Target, a DUF5071 domain-containing protein from Neisseria: MFKDELNEFIRLISDPESELDEWYLSDFKDEHIWKMQSYEAFSCLREAVPYLFAYPRYGYELLEIISALKETSDTTELFYEPGIVPLLIDLYKEDSYLINMVKRIFNCRYGKLSLSG

Starting antibody Fv (chains numbered sequentially; H: marks heavy, L: light, and target residues have no prefix): VH: QVQLVESGGGVVRPGRSLRLSCAASGFTLSDYEMNWVRQAPGKGLEWVAYIDSPINAIYYRDSVKGRFTISRDDSKNTLYLQMNSLRTEDTAVYYCARGRPLPDVEPTIEYGMAVWGLGTTVTVSS VL: DIVMTQSPLSLSVTPGEPASISCRSSQSRVRGSGNILVDWYLQKPGHSPQLLIYLVSNRASGVPDRFSGSGSGTEYTLKISRVEAEDVGVYYCMQDTQFPYTFGQGTKLEIK

The two are predicted to dock like this:
Amino acid sequence: MFKDELNEFIRLISDPESELDEWYLSDFKDEHIWKMQSYEAFSCLREAVPYLFAYPRYGYELLEIISALKETSDTTELFYEPGIVPLLIDLYKEDSYLINMVKRIFNCRYGKLSLSG
Amino acid sequence: QVQLVESGGGVVRPGRSLRLSCAASGFTLSDYEMNWVRQAPGKGLEWVAYIDSPINAIYYRDSVKGRFTISRDDSKNTLYLQMNSLRTEDTAVYYCARGRPLPDVEPTIEYGMAVWGLGTTVTVSS
Amino acid sequence: DIVMTQSPLSLSVTPGEPASISCRSSQSRVRGSGNILVDWYLQKPGHSPQLLIYLVSNRASGVPDRFSGSGSGTEYTLKISRVEAEDVGVYYCMQDTQFPYTFGQGTKLEIK
């Protein structure tokens, strides 16, 4: 189950005694995300969003994981509850890098069809 | 409403053990990360232990590692701190504190330790 | 371990005047940013600590808007725009970015 792998990932990066090399995040994506079917990635994407609120200290890693899941899902569908985006902006408002990630991942998919396709 | 109540403090000699309890009401304890924080007489706050059971994360400050064990009993909605091999420097008021909700709970916007108990006093004295 | 160093450790303020408390961390966290997550607590005399500010700058529920938090990198600040008698107590910053979680030493605020 992807949720079990995500929980283990968070445990590993939280453990002060873990040894993580510079590839820890890309390895997780390679092993658990890039191989997914699009319908599976969409389901996992929806499951991953609450982790942003639970683990703000790992916002970078989680936004990267959510971005990868979104890319693999190849979706134009809404994967989050309306109204969470203002909460995410507020959550990360002191961190311009994370705010820019949130805007890229969530901004154009507010349940509005961006008429590119 | 939402409440944490600590108990189990007392006066003991060095080398002895105590078990602190923290009874939670008004919320499900396993939906949140939980902490123990202590305060020695006339001193500041000091984080002691953390539990996030869904991800199997348990961490301690170095000075208590190997002597203290944090645990919980979901059927009693109670957090515990087992304190073994107590030392005089463990003398403090011990607070339990509720941290942020875990992922399977409705998101909130408060991410610090927003709910604290009243504390229970541990005195380690020869 | 991240060491959190507060200054001043003691503050005596005339009611209605501003107060400012700083908290310096021994390191920053780099993830495309240099910020750590800092919370602020108030412990009123004889009471348990209460959350004032979380995630650097967010007021907790019920906290008056005269309290504000800011900071980045290794420097974090709590400001009280107009100190009131009920603000007496000890103020602590805390980082909950990496284990072990660590508090500053505390700043005692008194009314002149």

All structures and changes in binding are computed predictions, and none has been checked by experiment.

## Candidate 1

What follows from changing H:isoleucine 55 to tyrosine and H:asparagine 56 to glutamine in CDR-H2, with L:glycine 32 to glutamate in CDR-L1?

The modelled interaction gets far weaker. In the starting design, which remains the template, H:Ile55 rests against Asn7, Ile10 and Tyr55, while H:Asn56 grazes Arg11 and L:Gly32 grazes Tyr97. The candidate cannot be placed reliably, so its contacts offer no explanation.

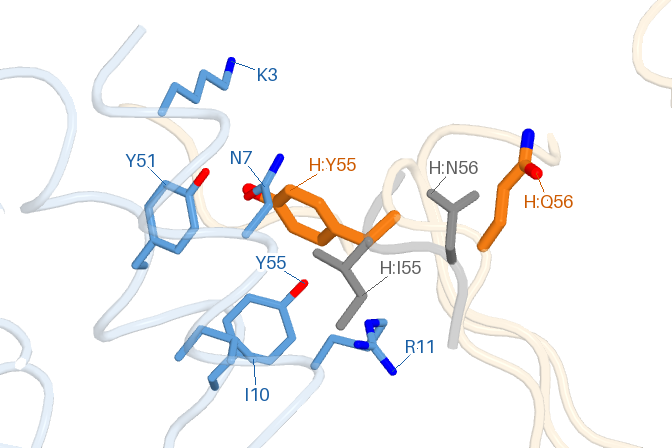
H:isoleucine 55 to tyrosine and H:asparagine 56 to glutamine, overlaid on the template's pose, with old side chains gray, new ones orange, and target residues including Asn7, Ile10, Arg11 and Tyr55 blue. Throughout, dashed lines are the polar contacts of just the one model drawn; a bond that most other predictions lack is treated as absent in the text.

## Candidate 2

How does L:serine 57 to isoleucine, in CDR-L2, fare?

Predicted binding is about the same, and the template stays. Serine's hydrogen bond to Glu94 gives way to packing against both Lys93 and Glu94, whose carbon stems may offer isoleucine enough to compensate.

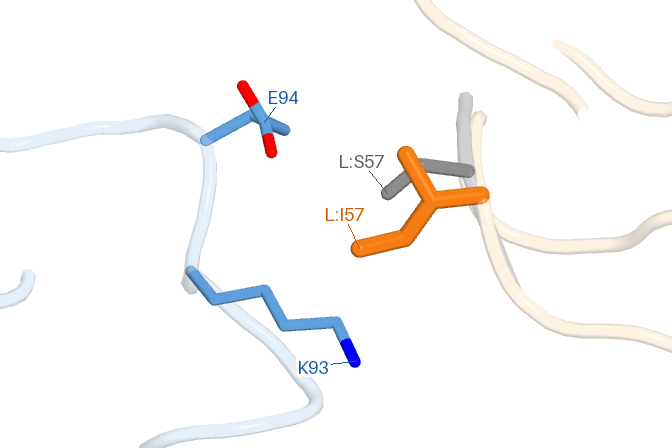
L:serine 57 to isoleucine, beside Lys93 and Glu94.

## Candidate 3

What comes of combining H:proline 103 to tryptophan (CDR-H3), L:serine 33 to histidine (CDR-L1) and L:valine 56 to histidine (CDR-L2)?

The set is predicted to impair binding. Proline nestles among Pro50, Tyr51, Ala54 and Tyr55, whereas tryptophan, perhaps too bulky, keeps only Tyr51. L:His33 trades a hydrogen bond to Asp95 for packing against Tyr60 and Tyr97, and L:His56 loses most of valine's contact with Glu94. No single substitution can be blamed.

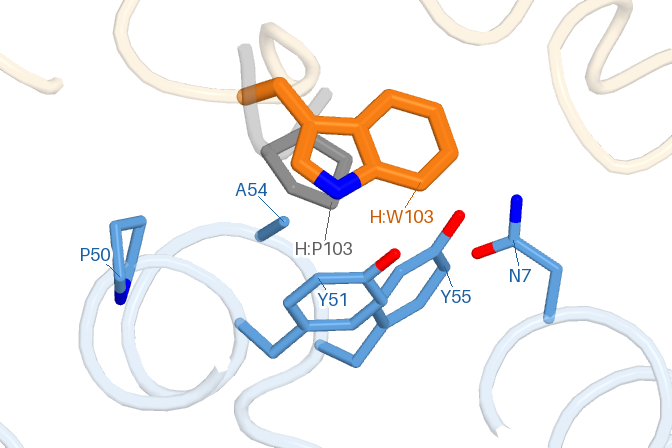
H:proline 103 to tryptophan, with Pro50, Tyr51, Ala54 and Tyr55.

## Candidate 4

What does L:leucine 37 to valine do in CDR-L1?

This candidate is less likely to bind, by the model. Leucine lies against Pro56 and Arg57, but valine reaches only Arg57, suggesting that it is too short to fill the space.

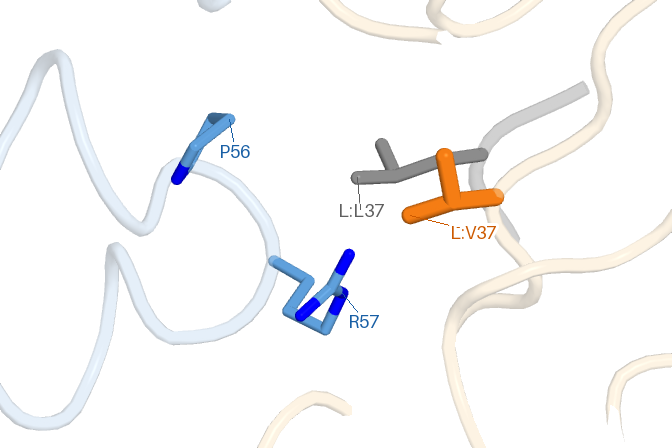
L:leucine 37 to valine, beside Pro56 and Arg57.

## Candidate 5

What is the effect of L:aspartate 96 to threonine, in CDR-L3?

It is predicted to impair binding severely. Aspartate only brushes Arg57, and the candidate has no dependable pose. A negative charge near that arginine may matter more than the slight contact suggests.

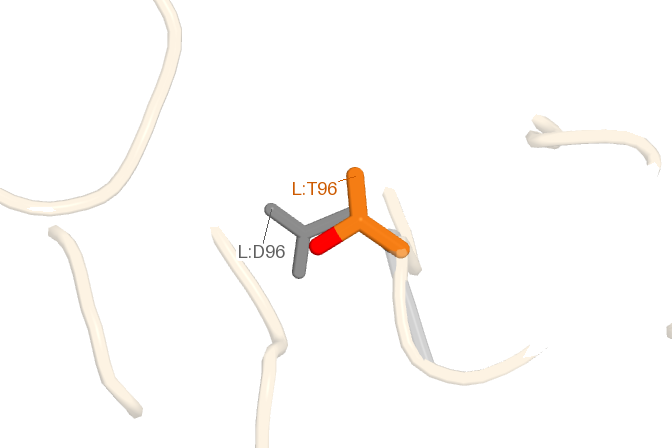
L:aspartate 96 to threonine, overlaid on the template's pose.

## Candidate 6

How do H:glutamate 33 to tryptophan (CDR-H1), H:arginine 100 to methionine (CDR-H3) and L:valine 56 to asparagine (CDR-L2) fare together?

The modelled interaction becomes much weaker. H:Trp33 leans on Ala54 and Tyr55 but cannot replace glutamate's salt bridge to Arg57. H:Met100 merely grazes Phe53, losing arginine's packing and its hydrogen bond to the Ala54 backbone, while L:Asn56 loosens contact with Glu94. The lost polar bonds are plausible causes, though neither is isolated.

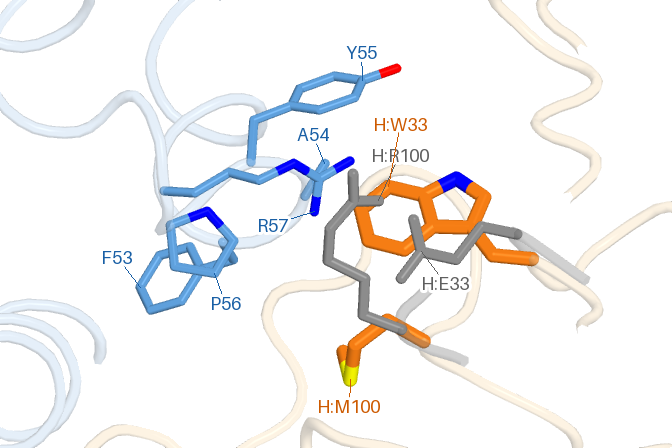
H:arginine 100 to methionine and H:glutamate 33 to tryptophan, with Phe53 through Arg57.

## Candidate 7

What happens on changing H:glutamate 106 to proline, in CDR-H3?

The modelled interaction gets stronger, and this candidate becomes the template. Neither residue touches the target consistently, so contacts do not explain the gain. Proline restricts the backbone and may steady the loop.

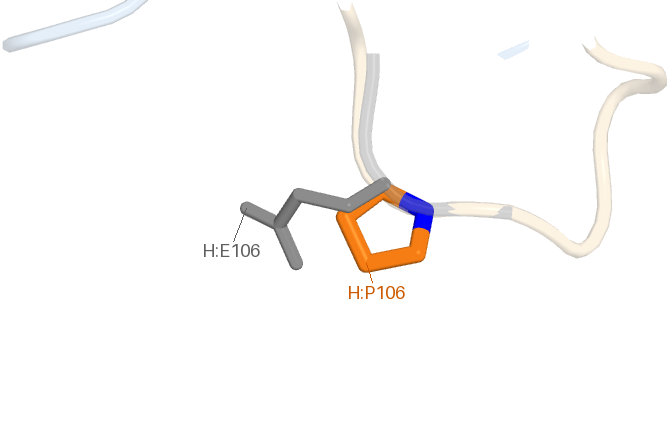
H:glutamate 106 to proline in close-up.

## Candidate 8

What results from H:asparagine 56 to aspartate (CDR-H2), H:arginine 100 to glutamine (CDR-H3) and L:arginine 29 to tryptophan (CDR-L1)?

By the model, binding becomes less likely. In the template, H:Arg100 hydrogen-bonds to the backbone of Ala54, and L:Arg29 to that of Arg57. Both replacements make only glancing contact, while H:Asp56 skims Arg11 as asparagine did. Losing two long hydrogen-bond donors may be the cost, but their shares cannot be separated.

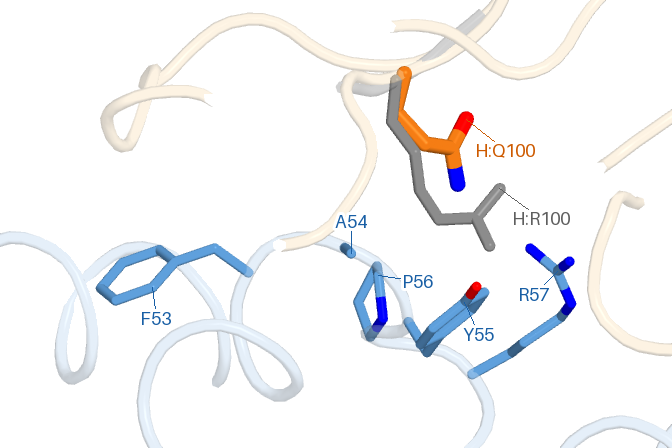
H:arginine 100 to glutamine, with Phe53 through Arg57.

## Candidate 9

How does the design respond to L:tyrosine 101 to glutamine, in CDR-L3?

The substitution is predicted to improve binding and joins the template. Glutamine gives up tyrosine's hydrogen bond and packing with Arg57, but L:Asp96 now forms a salt bridge to that arginine, and L:Phe99 settles against it. Removing tyrosine may free Arg57 to pair with the charged partner.

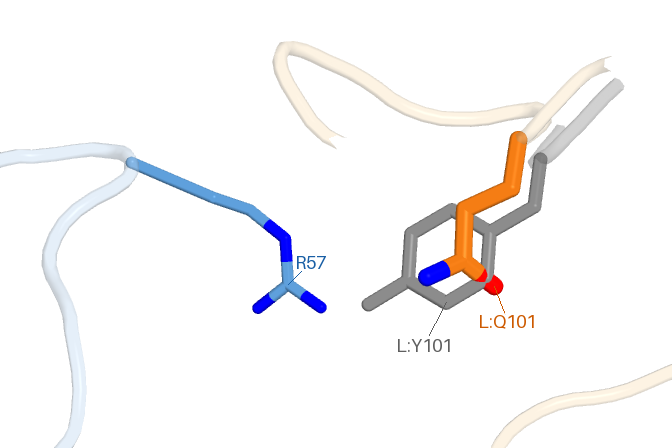
L:tyrosine 101 to glutamine, beside Arg57.

## Candidate 10

What follows from L:leucine 37 to aspartate, in CDR-L1?

The candidate is far less likely to bind, by the model. Aspartate scarcely reaches Pro56 and Arg57, which leucine covers. Despite the nearby positive charge, this spot seems to need hydrophobic bulk.

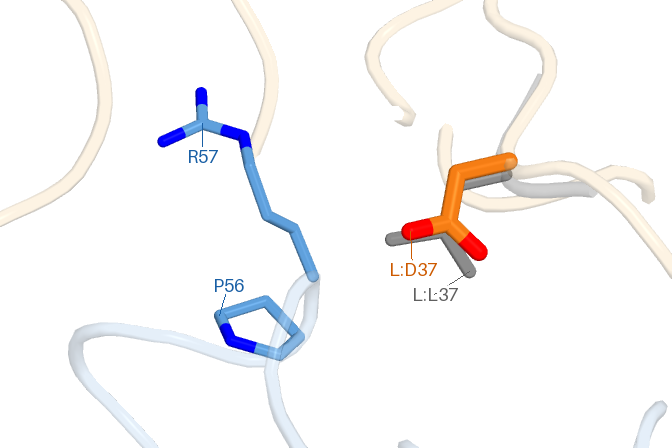
L:leucine 37 to aspartate, beside Pro56 and Arg57.

## Candidate 11

What does L:leucine 37 to isoleucine do?

The modelled interaction is essentially unchanged, and leucine stays. Isoleucine keeps contact with both Pro56 and Arg57. Alongside valine and aspartate, this suggests that size and nonpolar character count for more than branching.

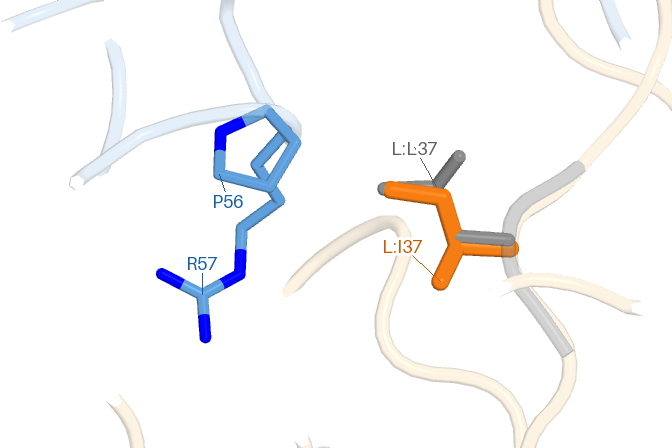
L:leucine 37 to isoleucine, beside Pro56 and Arg57.

## Candidate 12

What comes of combining H:aspartate 52 to asparagine (CDR-H2), H:tyrosine 111 to glycine (CDR-H3) and L:glutamine 101 to phenylalanine (CDR-L3)?

Together they strengthen the modelled interaction, and all three enter the template. H:Asn52 keeps the hydrogen bond to Tyr55 without aspartate's charge, while H:Gly111 gives up tyrosine's contact with Pro56. L:Phe101 lays a ring against Arg57, which glutamine hardly touched, and lacks the tyrosine hydroxyl that may have competed with L:Asp96. The credit belongs to the set.

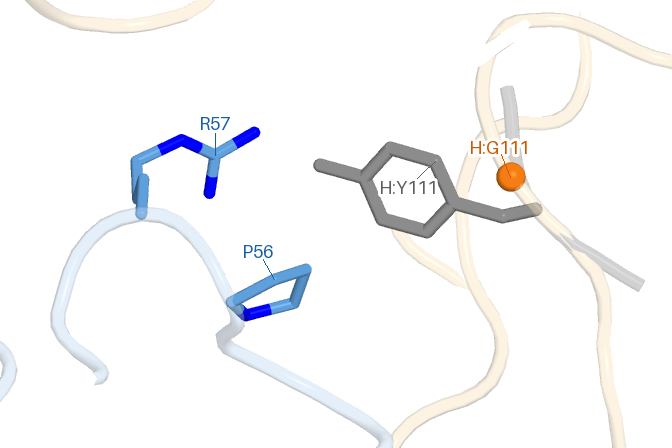
H:tyrosine 111 to glycine, with Pro56 and Arg57.

## Candidate 13

How does H:asparagine 52 to threonine, in CDR-H2, fare?

A large impairment of binding is predicted. Threonine makes no lasting target contact, so the hydrogen bond to Tyr55 disappears, and H:Leu102 also loses its hold on that residue. Threonine's hydroxyl probably sits too close to the backbone to reach.

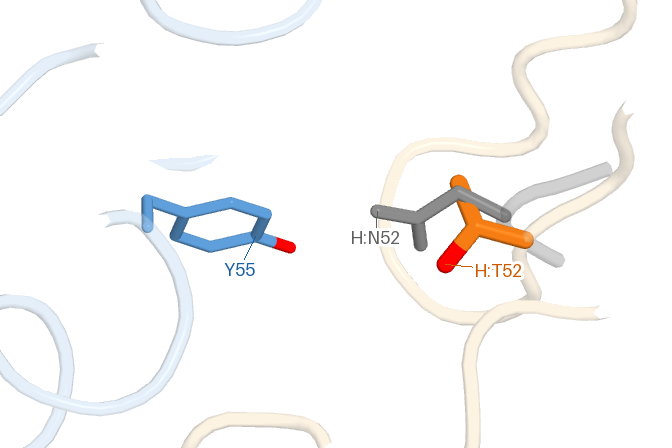
H:asparagine 52 to threonine, with Tyr55.

## Candidate 14

What is the effect of H:alanine 57 to asparagine, in CDR-H2?

The modelled interaction weakens sharply. Asparagine presses against Arg11 and hydrogen-bonds to Ser14, both of which alanine only brushes. However, H:Tyr59 loses its hydrogen bonds to Ser14 and the Arg11 backbone, and framework residue H:Lys65 loses its salt bridge to Glu17. The larger side chain appears to disrupt more than it adds.

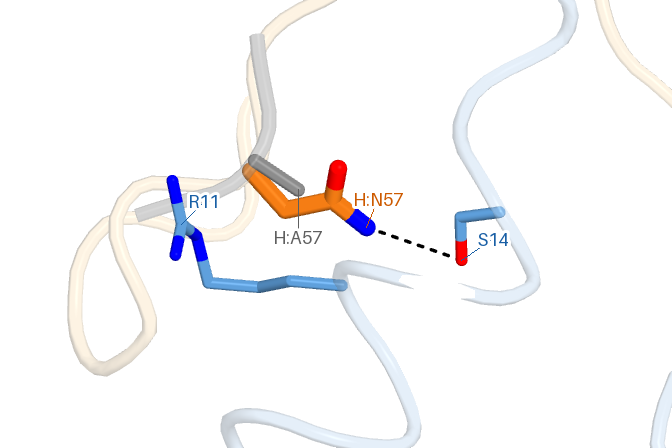
H:alanine 57 to asparagine, beside Arg11 and Ser14.

## Candidate 15

What happens with H:proline 103 to methionine (CDR-H3), L:glycine 32 to leucine (CDR-L1) and L:valine 56 to histidine (CDR-L2)?

Binding is much less likely, by the model. In the template, H:Pro103 fits among Pro50, Tyr51, Ala54 and Tyr55, L:Gly32 grazes Tyr60, and L:Val56 rests on Glu94. No trustworthy pose emerges for the candidate, leaving the cause unresolved.

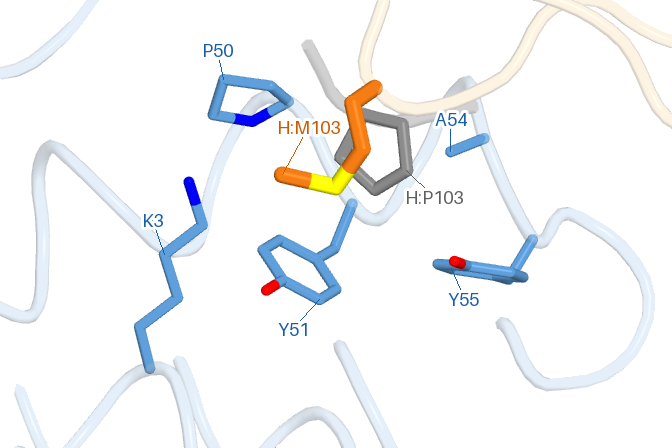
H:proline 103 to methionine, with Pro50, Tyr51, Ala54 and Tyr55.

## Candidate 16

What does H:asparagine 52 to valine do in CDR-H2?

It is predicted to impair binding. Valine's side chain cannot hydrogen-bond and only skims Tyr55. H:Ile55 gains contact with that tyrosine, which may explain why the penalty is smaller than with threonine.

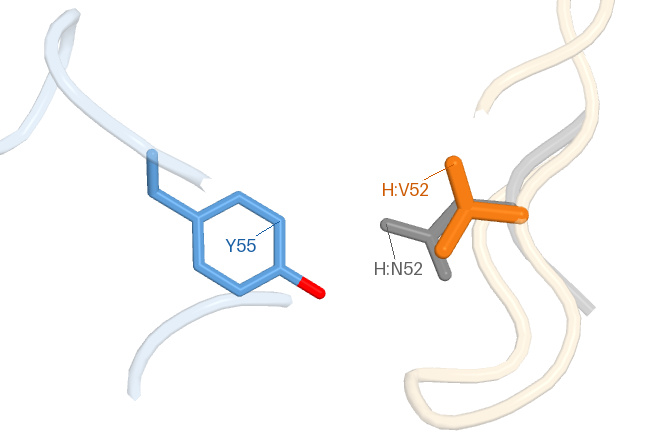
H:asparagine 52 to valine, with Tyr55.

## The resulting design

Candidate 12 is the best overall and is far more likely to bind than the start, by the model. It carries H:Asn52, H:Pro106, H:Gly111 and L:Phe101.

Its sequence: VH: QVQLVESGGGVVRPGRSLRLSCAASGFTLSDYEMNWVRQAPGKGLEWVAYINSPINAIYYRDSVKGRFTISRDDSKNTLYLQMNSLRTEDTAVYYCARGRPLPDVPPTIEGGMAVWGLGTTVTVSS VL: DIVMTQSPLSLSVTPGEPASISCRSSQSRVRGSGNILVDWYLQKPGHSPQLLIYLVSNRASGVPDRFSGSGSGTEYTLKISRVEAEDVGVYYCMQDTQFPFTFGQGTKLEIK

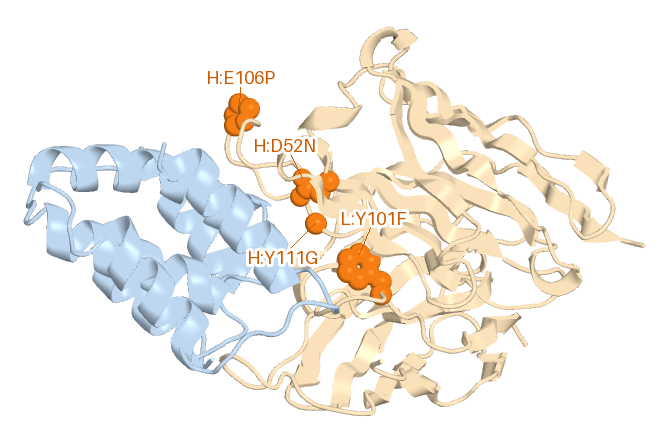
The whole final complex, with the target pale blue, the binder pale orange and side chains that differ from the start as orange spheres.

## What this target wants

The predictions favor surrounding Arg57 with acidic partners, H:Glu33 and L:Asp96, and nonpolar packing from leucine or isoleucine at L:37. At L:101, glutamine is favored over tyrosine, and phenylalanine belongs to the best combination. Tyr55 calls for a hydrogen-bonding partner with the reach of asparagine or aspartate at H:52.

In CDR-H3, the predictions favor proline at H:106. They also support keeping compact H:Pro103 and long H:Arg100, although these two are only ever replaced alongside other residues. A small residue at H:57 appears to preserve the bonds from H:Tyr59 to Arg11 and Ser14, and from H:Lys65 to Glu17.

The predictions argue against shortening or charging L:37, removing the acid at L:96, placing threonine or valine at H:52, and adding a contact at the expense of an established network.